# Nanobody mutations at the surface of an anti-sigma factor antagonist

The target was an anti-sigma factor antagonist from Stappiaceae.

Target sequence: MADAAHLTIDDETVDGIRIICPKGKLETLSAKDFEAHLKSAAQESDSSLLIDMSGVDYVTSFGLRSLLIITKQIAPAGRKLILFGVNPSVHEVLKISGFLKILSVVEGRDDALAEIRG

Starting nanobody, numbered sequentially along the chain: EVQLVESGGGLVQPGGSLTLSCAASGFTLSRYIVAWYRQAPGKKRELVAGIFEGDFIYYMDSVKGRFTISRDNAKNSVYLQMNSLRAEDTAVYYCAALDLTSPPILSYWGQGTLVTVSS

This is the structural model for those sequences.
């Protein structure tokens, strides 16, 4: 009997920039898998990383922690972690908690790519 | 009754130190993100530092290396050790407990404790 929420993660590359595409819920168990994926992606490339959040229903503290860890890990190299496609509920979580001042969040894919280009 | 109470504020000279405490009653603080915020007169409240329920800690750049956050689960408390204090650290300091485990978001805020850094 399948009773746990699953997270699937697919990556794509646009103009040499890796876009990580999680789908599902970023909660206690899935956040561990997500964090491991992000760390691997950060090690496999020297570029900034984009996350397409449009498939993410909600983010718990574990998911938020994963995002913060990677943001801080890549910042010394001048690299950014940029989120786009965040639904209104998740955006409000980030706004109320004050984490919008820590995380880079933009509306869409083109906005995120433009942020990296310039 | 659910309460979150800050203490330890006061007047201190530049270069001095203070320890702020944030104690919870009516709920178990270790299950929450606990974050310290500060609000200087005429300014917006700003995040200072926080600690996740897994003891992951983060600091804003303005306080990194000078402030240390810690948790004592036995006392249901979180602390902010503030060293090398500067005039710009003058503010009312608030702690907040944030429940982000599932919607809806719940937050508990203390009343604040005043820190004044002045010669």
């Amino acid at each position: 009997m399948a009773d746990a929420a699953h997270l699937t993660i697919d990556d794509e590359t646009v103009d040499g920039i890796r876009i990580i595409c999680p789908k599902g819920k970023l909660e206690t168990l899935s956040a561990k898998d997500f964090e491991a994926h992000l760390k691997s992606a950060a090690q496999e490339s020297d570029s900034s990383l984009l996350i397409d959040m449009s498939g993410v229903d909600y983010v718990t503290s574990f998911g938020l922690r994963s995002l913060l860890i990677i943001t801080k890990q890549i910042a010394p190299a001048g690299r950014k972690l940029i989120l786009f496609g965040v639904n209104p509920s998740v955006h409000e979580v980030l706004k109320i908690s004050g984490f919008l001042k820590i995380l880079s969040v933009v509306e869409g894919r083109d906005d995120a790519l433009a942020e990296i280009r310039g | 009754e659910v309460q979150l109470v800050e203490s330890g504020g006061g007047l201190v000279q530049p270069g001095g130190s203070l320890t702020l405490s944030c104690a919870a009653s009516g709920f178990t603080l270790s299950r929450y993100i606990v974050a310290w915020y500060r609000q200087a007169p005429g300014k917006k409240r700003e995040l200072v530092a926080g600690i996740f329920e897994g003891d992951f800690i983060y600091y804003m750049d303005s306080v990194k290396g000078r402030f240390t956050i810690s948790r004592d689960n036995a006392k249901n408390s979180v602390y902010l050790q503030m060293n090398s204090l500067r005039a710009e650290d003058t503010a009312v300091y608030y702690c907040a407990a944030l429940d982000l485990t599932s919607p809806p978001i719940l937050s508990y805020w203390g009343q604040g404790t005043l820190v004044t850094v002045s010669s």

All structures and effects on binding described here were computed rather than measured.

## 1. Mutant E53N + T101R

E53N + T101R, placed in the starting design (the first incumbent), shifted predicted binding unfavorably. Glu53 in the binder's CDR2 had hydrogen-bonded to target Ser61, whereas the shorter Asn53 found no stable partner. In CDR3, Arg101 only grazed the target, much as Thr101 had. The lost bond may have contributed, but the mutations were not tested separately, and neither was kept.

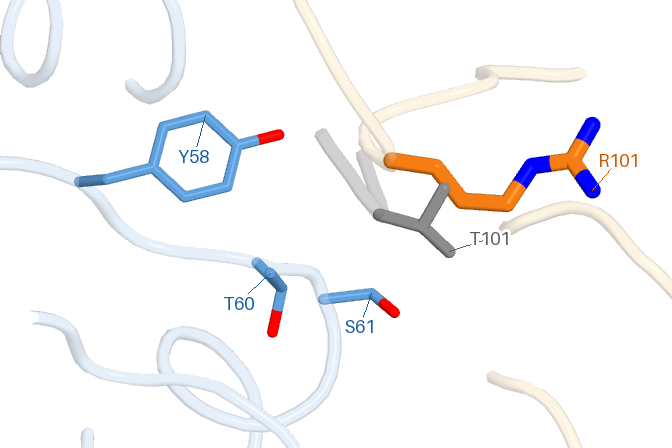
T101R beside target Tyr58, Thr60 and Ser61, with the old side chain gray, the new one orange and target residues blue. Here and below, any dashes link polar atoms that lie close in one sampled model; a bond that most other predictions lack is treated as absent in the text.

## 2. Mutant E53Q + Y58L

E53Q + Y58L left the binder's modelled hold on the target about as it was. In CDR2, Gln53 preserved the hydrogen bond to target Ser61 and added contact with Phe62, suggesting that reach mattered more than charge. Binder Leu58 lay against target Phe99 and Ile102, a nonpolar patch that the tyrosine had also covered. The incumbent stayed.

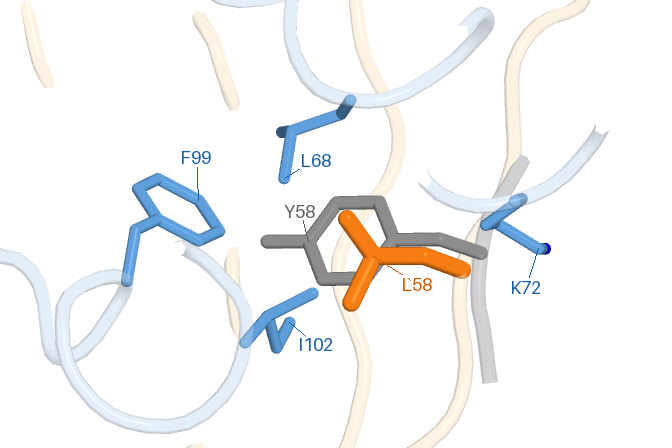
Y58L among target Leu68, Lys72, Phe99 and Ile102.

## 3. Mutant I57D

I57D improved predicted affinity. Ile57 in CDR2 had made no lasting contact, but Asp57 hydrogen-bonded through its backbone to target Lys72. A polar residue plausibly suited the neighborhood of this lysine better.

Other contacts also moved. Binder Tyr58 replaced framework Tyr37 in bonding to the backbone of target Ser97, and CDR3 residues Leu98 and Ile105 reached target Ile96 and Glu92, respectively. Binder Met60 left target Ile102. This mutant became the incumbent.

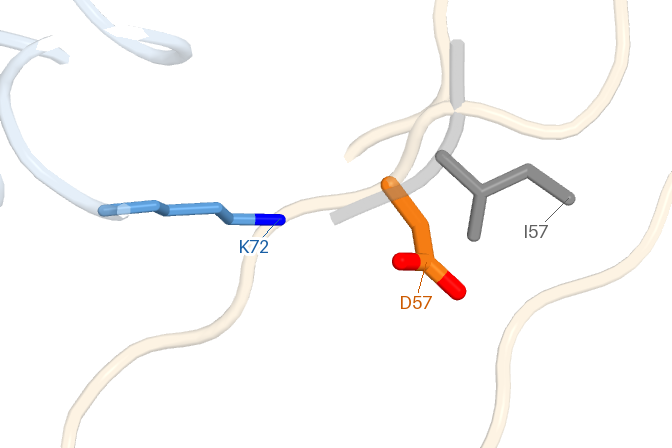
I57D beside target Lys72.

## 4. Mutant S102G

For computed binding, S102G was beneficial. Ser102 in CDR3 had only brushed target Tyr58, and Gly102 did little more, skimming target Tyr58 and Thr60. Nearby, however, binder Leu100 gained contact with target Ile96 and Ser97, although binder Ile33 left target Ser61. Glycine permits backbone angles that other residues disfavor, which may have let the loop seat Leu100 better. S102G was carried forward with I57D.

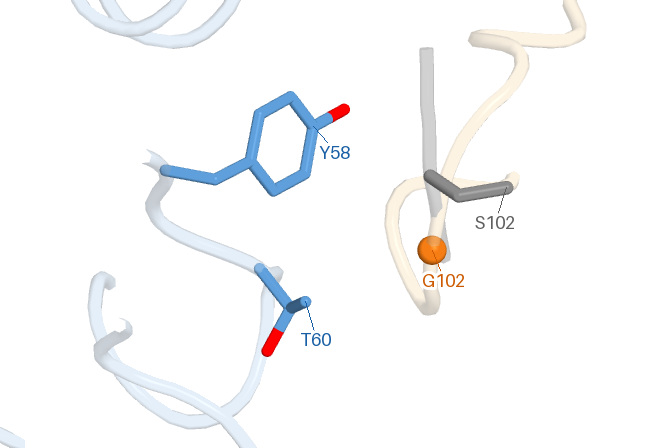
S102G near target Tyr58 and Thr60.

## 5. Mutant L100F

With L100F on the binder, predicted binding fell far below the incumbent's. Leu100 in CDR3 had formed a backbone-to-backbone hydrogen bond with target Ser61 while nestling against Ser61, Ile96 and Ser97. Phe100 touched target Leu64, Val93, Ile96 and Ser97 but lost that bond, and binder Tyr37 lost its bond to the backbone of target Gly98. The bulkier ring probably displaced the loop's main chain. The mutation was dropped.

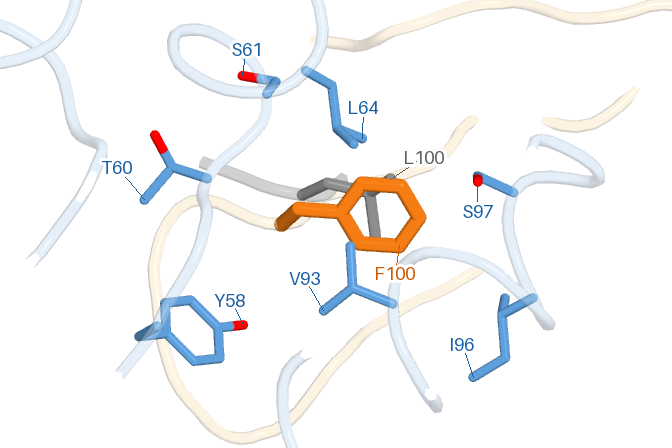
L100F with target Ser61, Leu64, Val93, Ile96 and Ser97.

## 6. Mutant P103I

Relative to the incumbent, modelled binding deteriorated with P103I. Both residues at this CDR3 position rested on target Tyr58, so the local contact did not explain the result. Binder Leu100, however, withdrew from target Ile96 and Ser97. Proline restricts the backbone and may have held the loop in a shape that supported those contacts. Pro103 was retained.

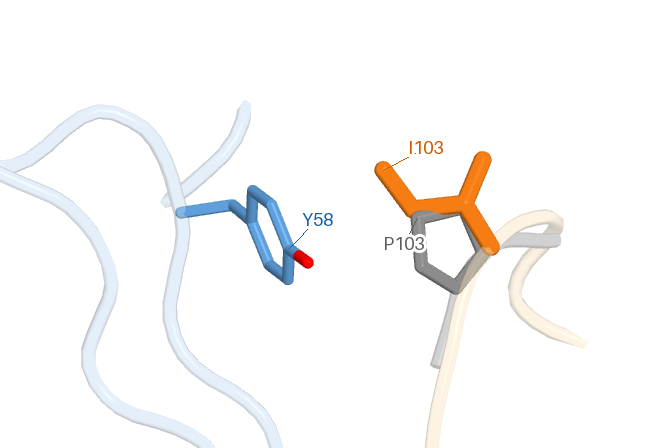
P103I beside target Tyr58.

## 7. Mutant T101L + I105A

Introduced into the incumbent's CDR3, T101L + I105A moved predicted binding in an unfavorable direction. Binder Thr101 had by now settled against target Phe62, whereas Leu101 merely grazed target Thr60. Binder Ile105 had spanned target Glu92, Val93 and Ile96, but the small Ala105 reached only Val93. Binder Leu100 also exchanged target Ile96 and Ser97 for Val93. Reduced coverage of this helix was a plausible cause, though either mutation could have been responsible. Both were discarded.

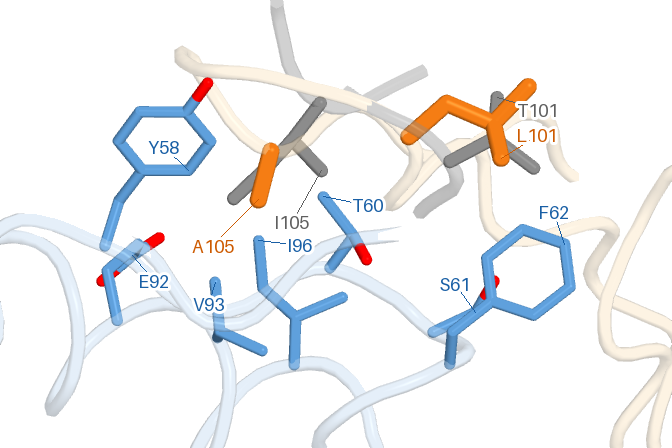
T101L + I105A with target Thr60, Phe62, Glu92, Val93 and Ile96.

## 8. Mutant D57N

D57N left the expected grip on the target essentially unchanged. In the incumbent, Asp57 of CDR2 made a salt bridge to target Lys72 as well as its backbone hydrogen bond. Neutral Asn57 kept only the latter. This suggested that the earlier benefit of I57D depended little on charge, since a similarly shaped polar residue served about equally well. Asp57 remained.

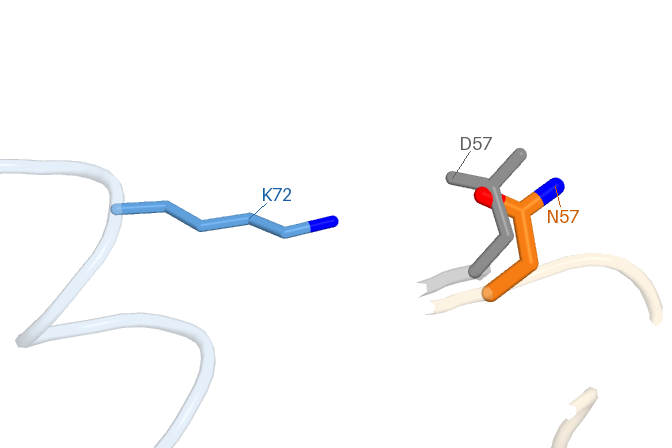
D57N next to target Lys72.

## 9. Mutant Y58F

Y58F weakened predicted affinity. The CDR2 ring still met target Phe99 and Ile102, but it lost Leu68 and, lacking a hydroxyl, could not bond to the backbone of target Ser97. Binder Tyr37 switched from the backbones of target Ile96 and Gly98 to that of Ser97.

The hydroxyl apparently helped organize this network. Leucine had been tolerated here in mutant 2, but alongside another mutation and before binder Tyr58 had acquired its hydrogen bond. The tyrosine was kept.

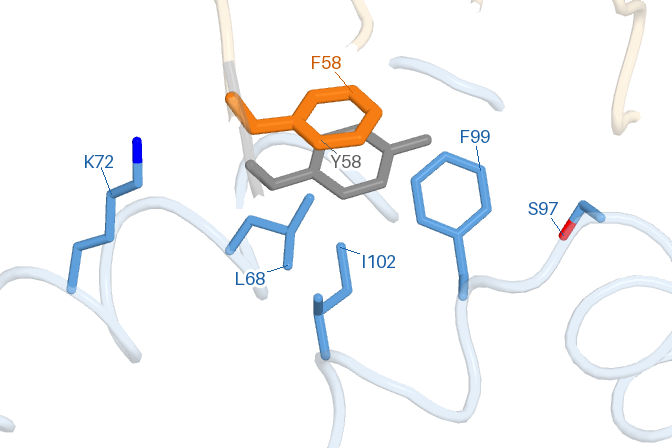
Y58F among target Leu68, Lys72, Ser97, Phe99 and Ile102.

## 10. Mutant G102Y

For modelled binding, G102Y was harmful. The large ring gained no purchase from this CDR3 position, only skimming target Tyr58. Binder Glu53 and Ile33 regained contact with target Ser61, but binder Leu100 lost target Ile96 and Ser97. Both serine and tyrosine had now fared worse than glycine, consistent with a need for backbone freedom here. The incumbent stood.

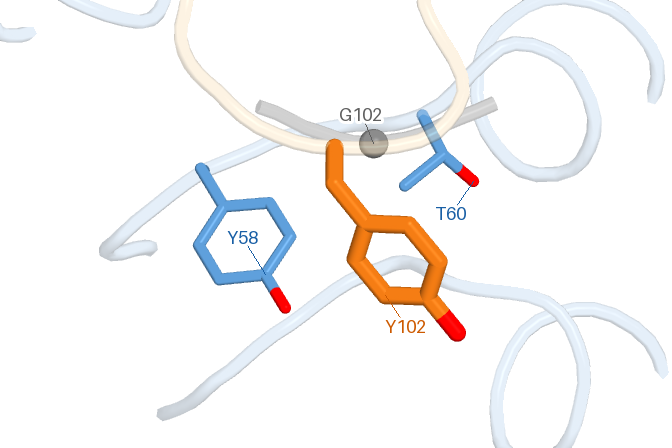
G102Y near target Tyr58 and Thr60.

## 11. Mutant Y58A + L98A

With Y58A + L98A, computed binding went down against the incumbent. In CDR2, Ala58 lost the hydrogen bond to target Ser97 and the contact with Phe99, and scarcely reached Leu68 and Ile102. In CDR3, Ala98 gave up the leucine's contact with target Ile96. The binder also shifted on the target. Both truncations removed nonpolar surface, so their shares of the loss could not be separated. Neither was adopted.

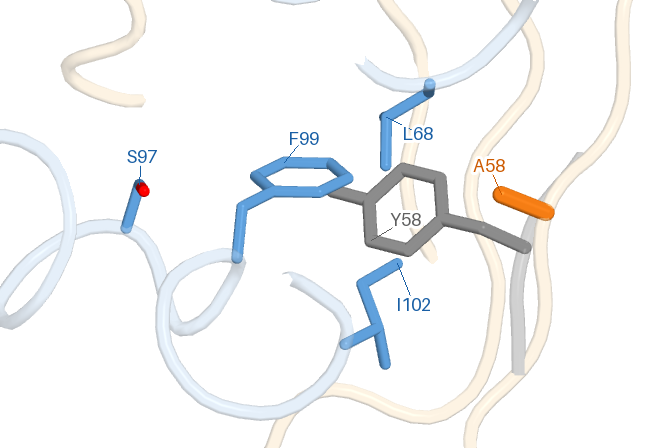
Y58A with target Leu68, Ser97, Phe99 and Ile102.

## 12. Mutant V34M + F56D

Compared with the incumbent, predicted binding improved with V34M + F56D. Phe56 in CDR2 had lain along target Arg65, Leu68, Ile69 and Lys72. Asp56 traded that broad contact for a salt bridge to Arg65, a chemically sensible match for a helix face bearing positive charges.

In CDR1, neither Val34 nor Met34 made steady contact, although neighboring Ile33 returned to target Ser61. The salt bridge was the more visible explanation, but an indirect contribution from Met34 could not be excluded. Both mutations entered the incumbent.

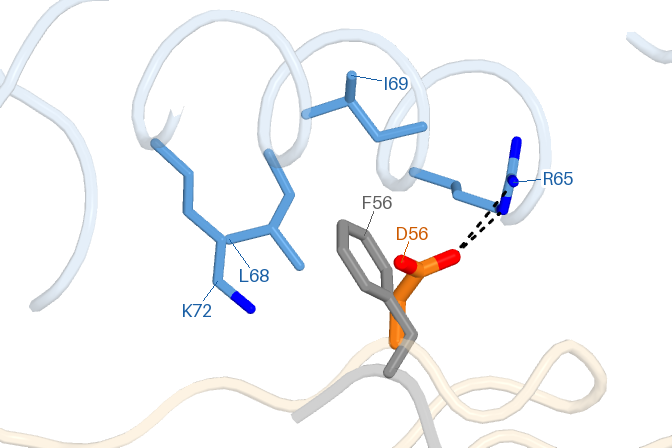
F56D beside target Arg65, Leu68, Ile69 and Lys72.

## 13. Mutant G54T

G54T, placed in the new incumbent, left predicted binding about where it was. Gly54 in CDR2 had no stable partner, while Thr54 leaned against target Arg65. There appeared to be room for a small side chain, but the added contact brought no clear advantage. Gly54 stayed.

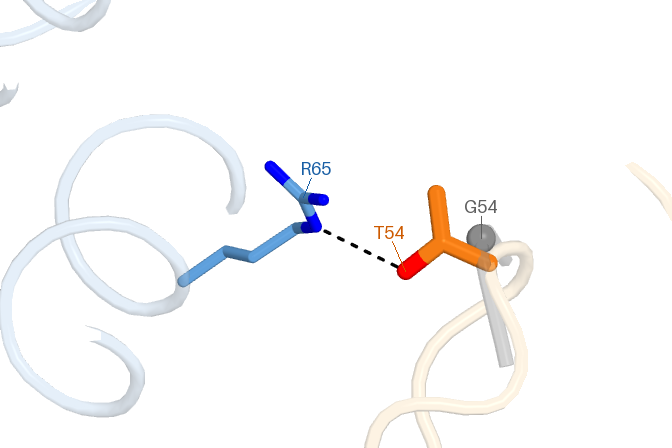
G54T next to target Arg65.

## 14. Mutant L100P

L100P made the binder's modelled hold far looser. Proline lacks a backbone amide hydrogen and constrains the chain, either of which could have disturbed the pairing of CDR3 with target Ser61. Pro100 instead bonded to the backbone of target Phe62, and the leucine's contacts with target Ile96 and Ser97 disappeared. The binder changed position, and its Phe52 lost target Leu64. The mutation was rejected.

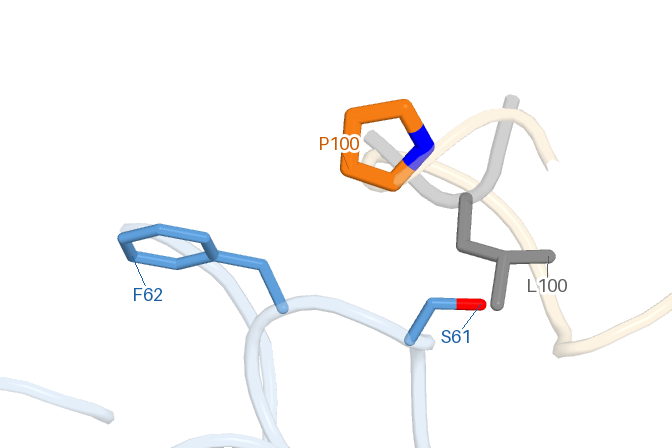
L100P near target Ser61 and Phe62, with the old binder laid onto the new pose.

## 15. Mutant I33R + L100F

I33R + L100F greatly weakened expected affinity. Ile33 in CDR1 had rested against target Ser61, whereas Arg33 only brushed target Ser61, Ser97 and Phe99. Binder Phe100 again touched the target without the backbone bond to Ser61, and binder Tyr37 and Tyr58 lost their bonds to target Gly98 and Ser97, respectively. Since L100F alone had been very damaging in an earlier incumbent, the arginine's effect remained uncertain. Neither mutation was kept.

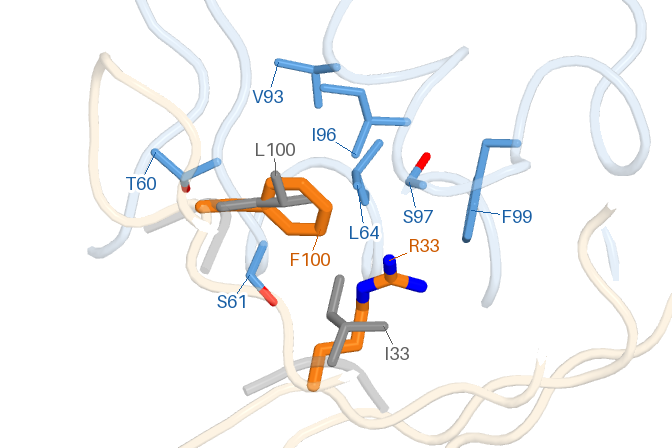
I33R + L100F with target Thr60, Ser61, Leu64, Ser97 and Phe99.

## 16. Mutant F52T + I105M

For predicted binding, F52T + I105M was severely harmful. Phe52 in CDR2 had covered target Ser61, Leu64, Arg65, Leu68 and Phe99, of which the small, polar Thr52 retained only Arg65. In CDR3, the flexible Met105 held none of the isoleucine's contacts with target Glu92, Val93 and Ile96. Packing was thus lost in separate regions, and both may have contributed. The incumbent was unchanged.

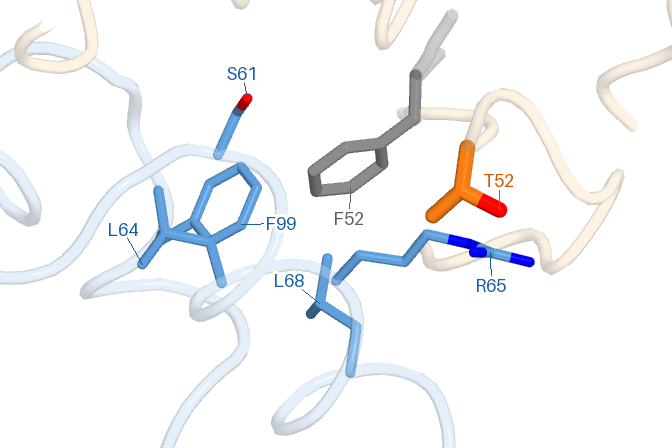
F52T among target Ser61, Leu64, Arg65, Leu68 and Phe99.

## 17. Mutant S107T

With S107T, computed binding stayed roughly level with the incumbent's. Serine and threonine at this CDR3 position both lay just within reach of target Ile96, so the extra methyl group seemed to offer little. Binder Tyr37 lost its bond to target Gly98 and binder Leu100 lost target Ile96, without evident cost. Ser107 was retained.

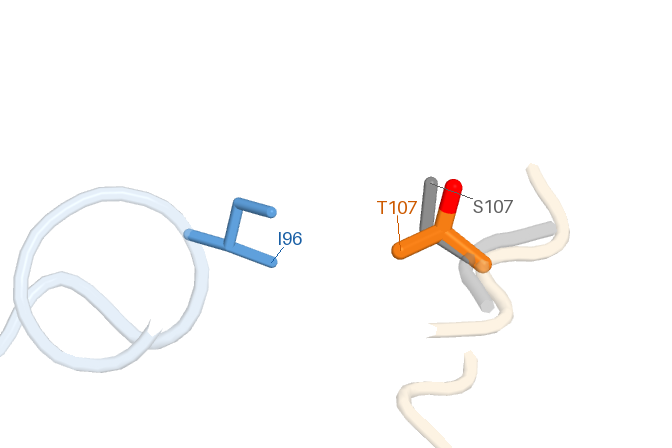
S107T near target Ile96.

## 18. Mutant L100R + T101V

Relative to the incumbent, predicted binding deteriorated sharply with L100R + T101V. In CDR3, Arg100 only grazed target Ser61 and Phe62, losing the leucine's backbone bond and packing, while Val101 remained peripheral like Thr101. The binder shifted, and its Phe52 left target Leu64. A long, charged side chain probably suited the leucine's site poorly, in keeping with the other replacements there, although it was not tested alone. The pair was discarded.

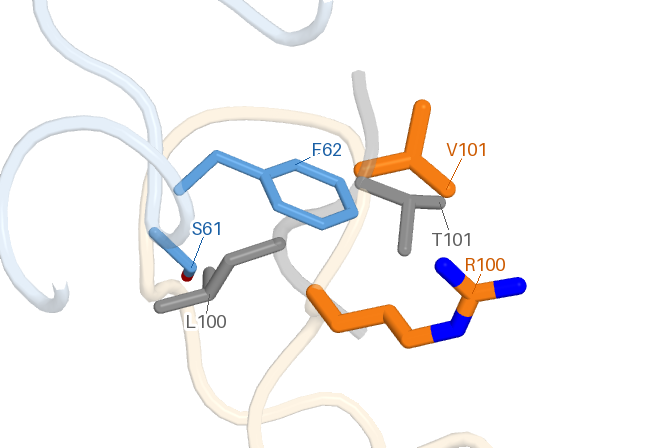
L100R + T101V near target Ser61 and Phe62, with the old binder laid onto the new pose.

## The resulting design and the target's preferences

The best design was mutant 12, carrying V34M + F56D + I57D + S102G. Its predicted binding was far better than that of the starting nanobody, and its interface was modelled with confidence.

Final sequence: EVQLVESGGGLVQPGGSLTLSCAASGFTLSRYIMAWYRQAPGKKRELVAGIFEGDDDYYMDSVKGRFTISRDNAKNSVYLQMNSLRAEDTAVYYCAALDLTGPPILSYWGQGTLVTVSS

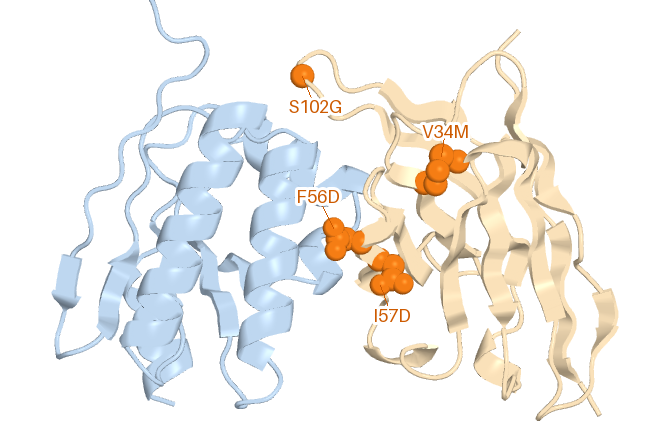
The whole final complex, with the target pale blue, the binder pale orange and side chains that differ from the start as orange spheres.

In CDR3, the predictions favored leucine at position 100, pairing its backbone with target Ser61 and fitting against Ile96 and Ser97. Every mutant with phenylalanine, proline or arginine there lost that backbone bond and fared far worse. Binder Gly102 and Pro103 were preferred, probably for loop shape, while the branched, nonpolar Leu98 and Ile105 covered the target helix around Ile96.

In CDR2, they favored the aromatic Phe52 and Tyr58 over the target's nonpolar surface around Leu68 and Phe99. The tyrosine also bonded to the backbone of target Ser97, alongside framework Tyr37 at target Ile96 and Gly98. Short polar residues suited the basic edge of the site: binder Asp56, tested only with Met34, faced target Arg65, and either aspartate or asparagine at binder position 57 served opposite target Lys72.

The predictions argued against replacing binder Leu100 or Pro103, adding bulk at position 102 or removing the hydroxyl of binder Tyr58 once it was engaged. On the less direct evidence of paired mutations, they also discouraged trimming the binder's Phe52, Leu98 or Ile105.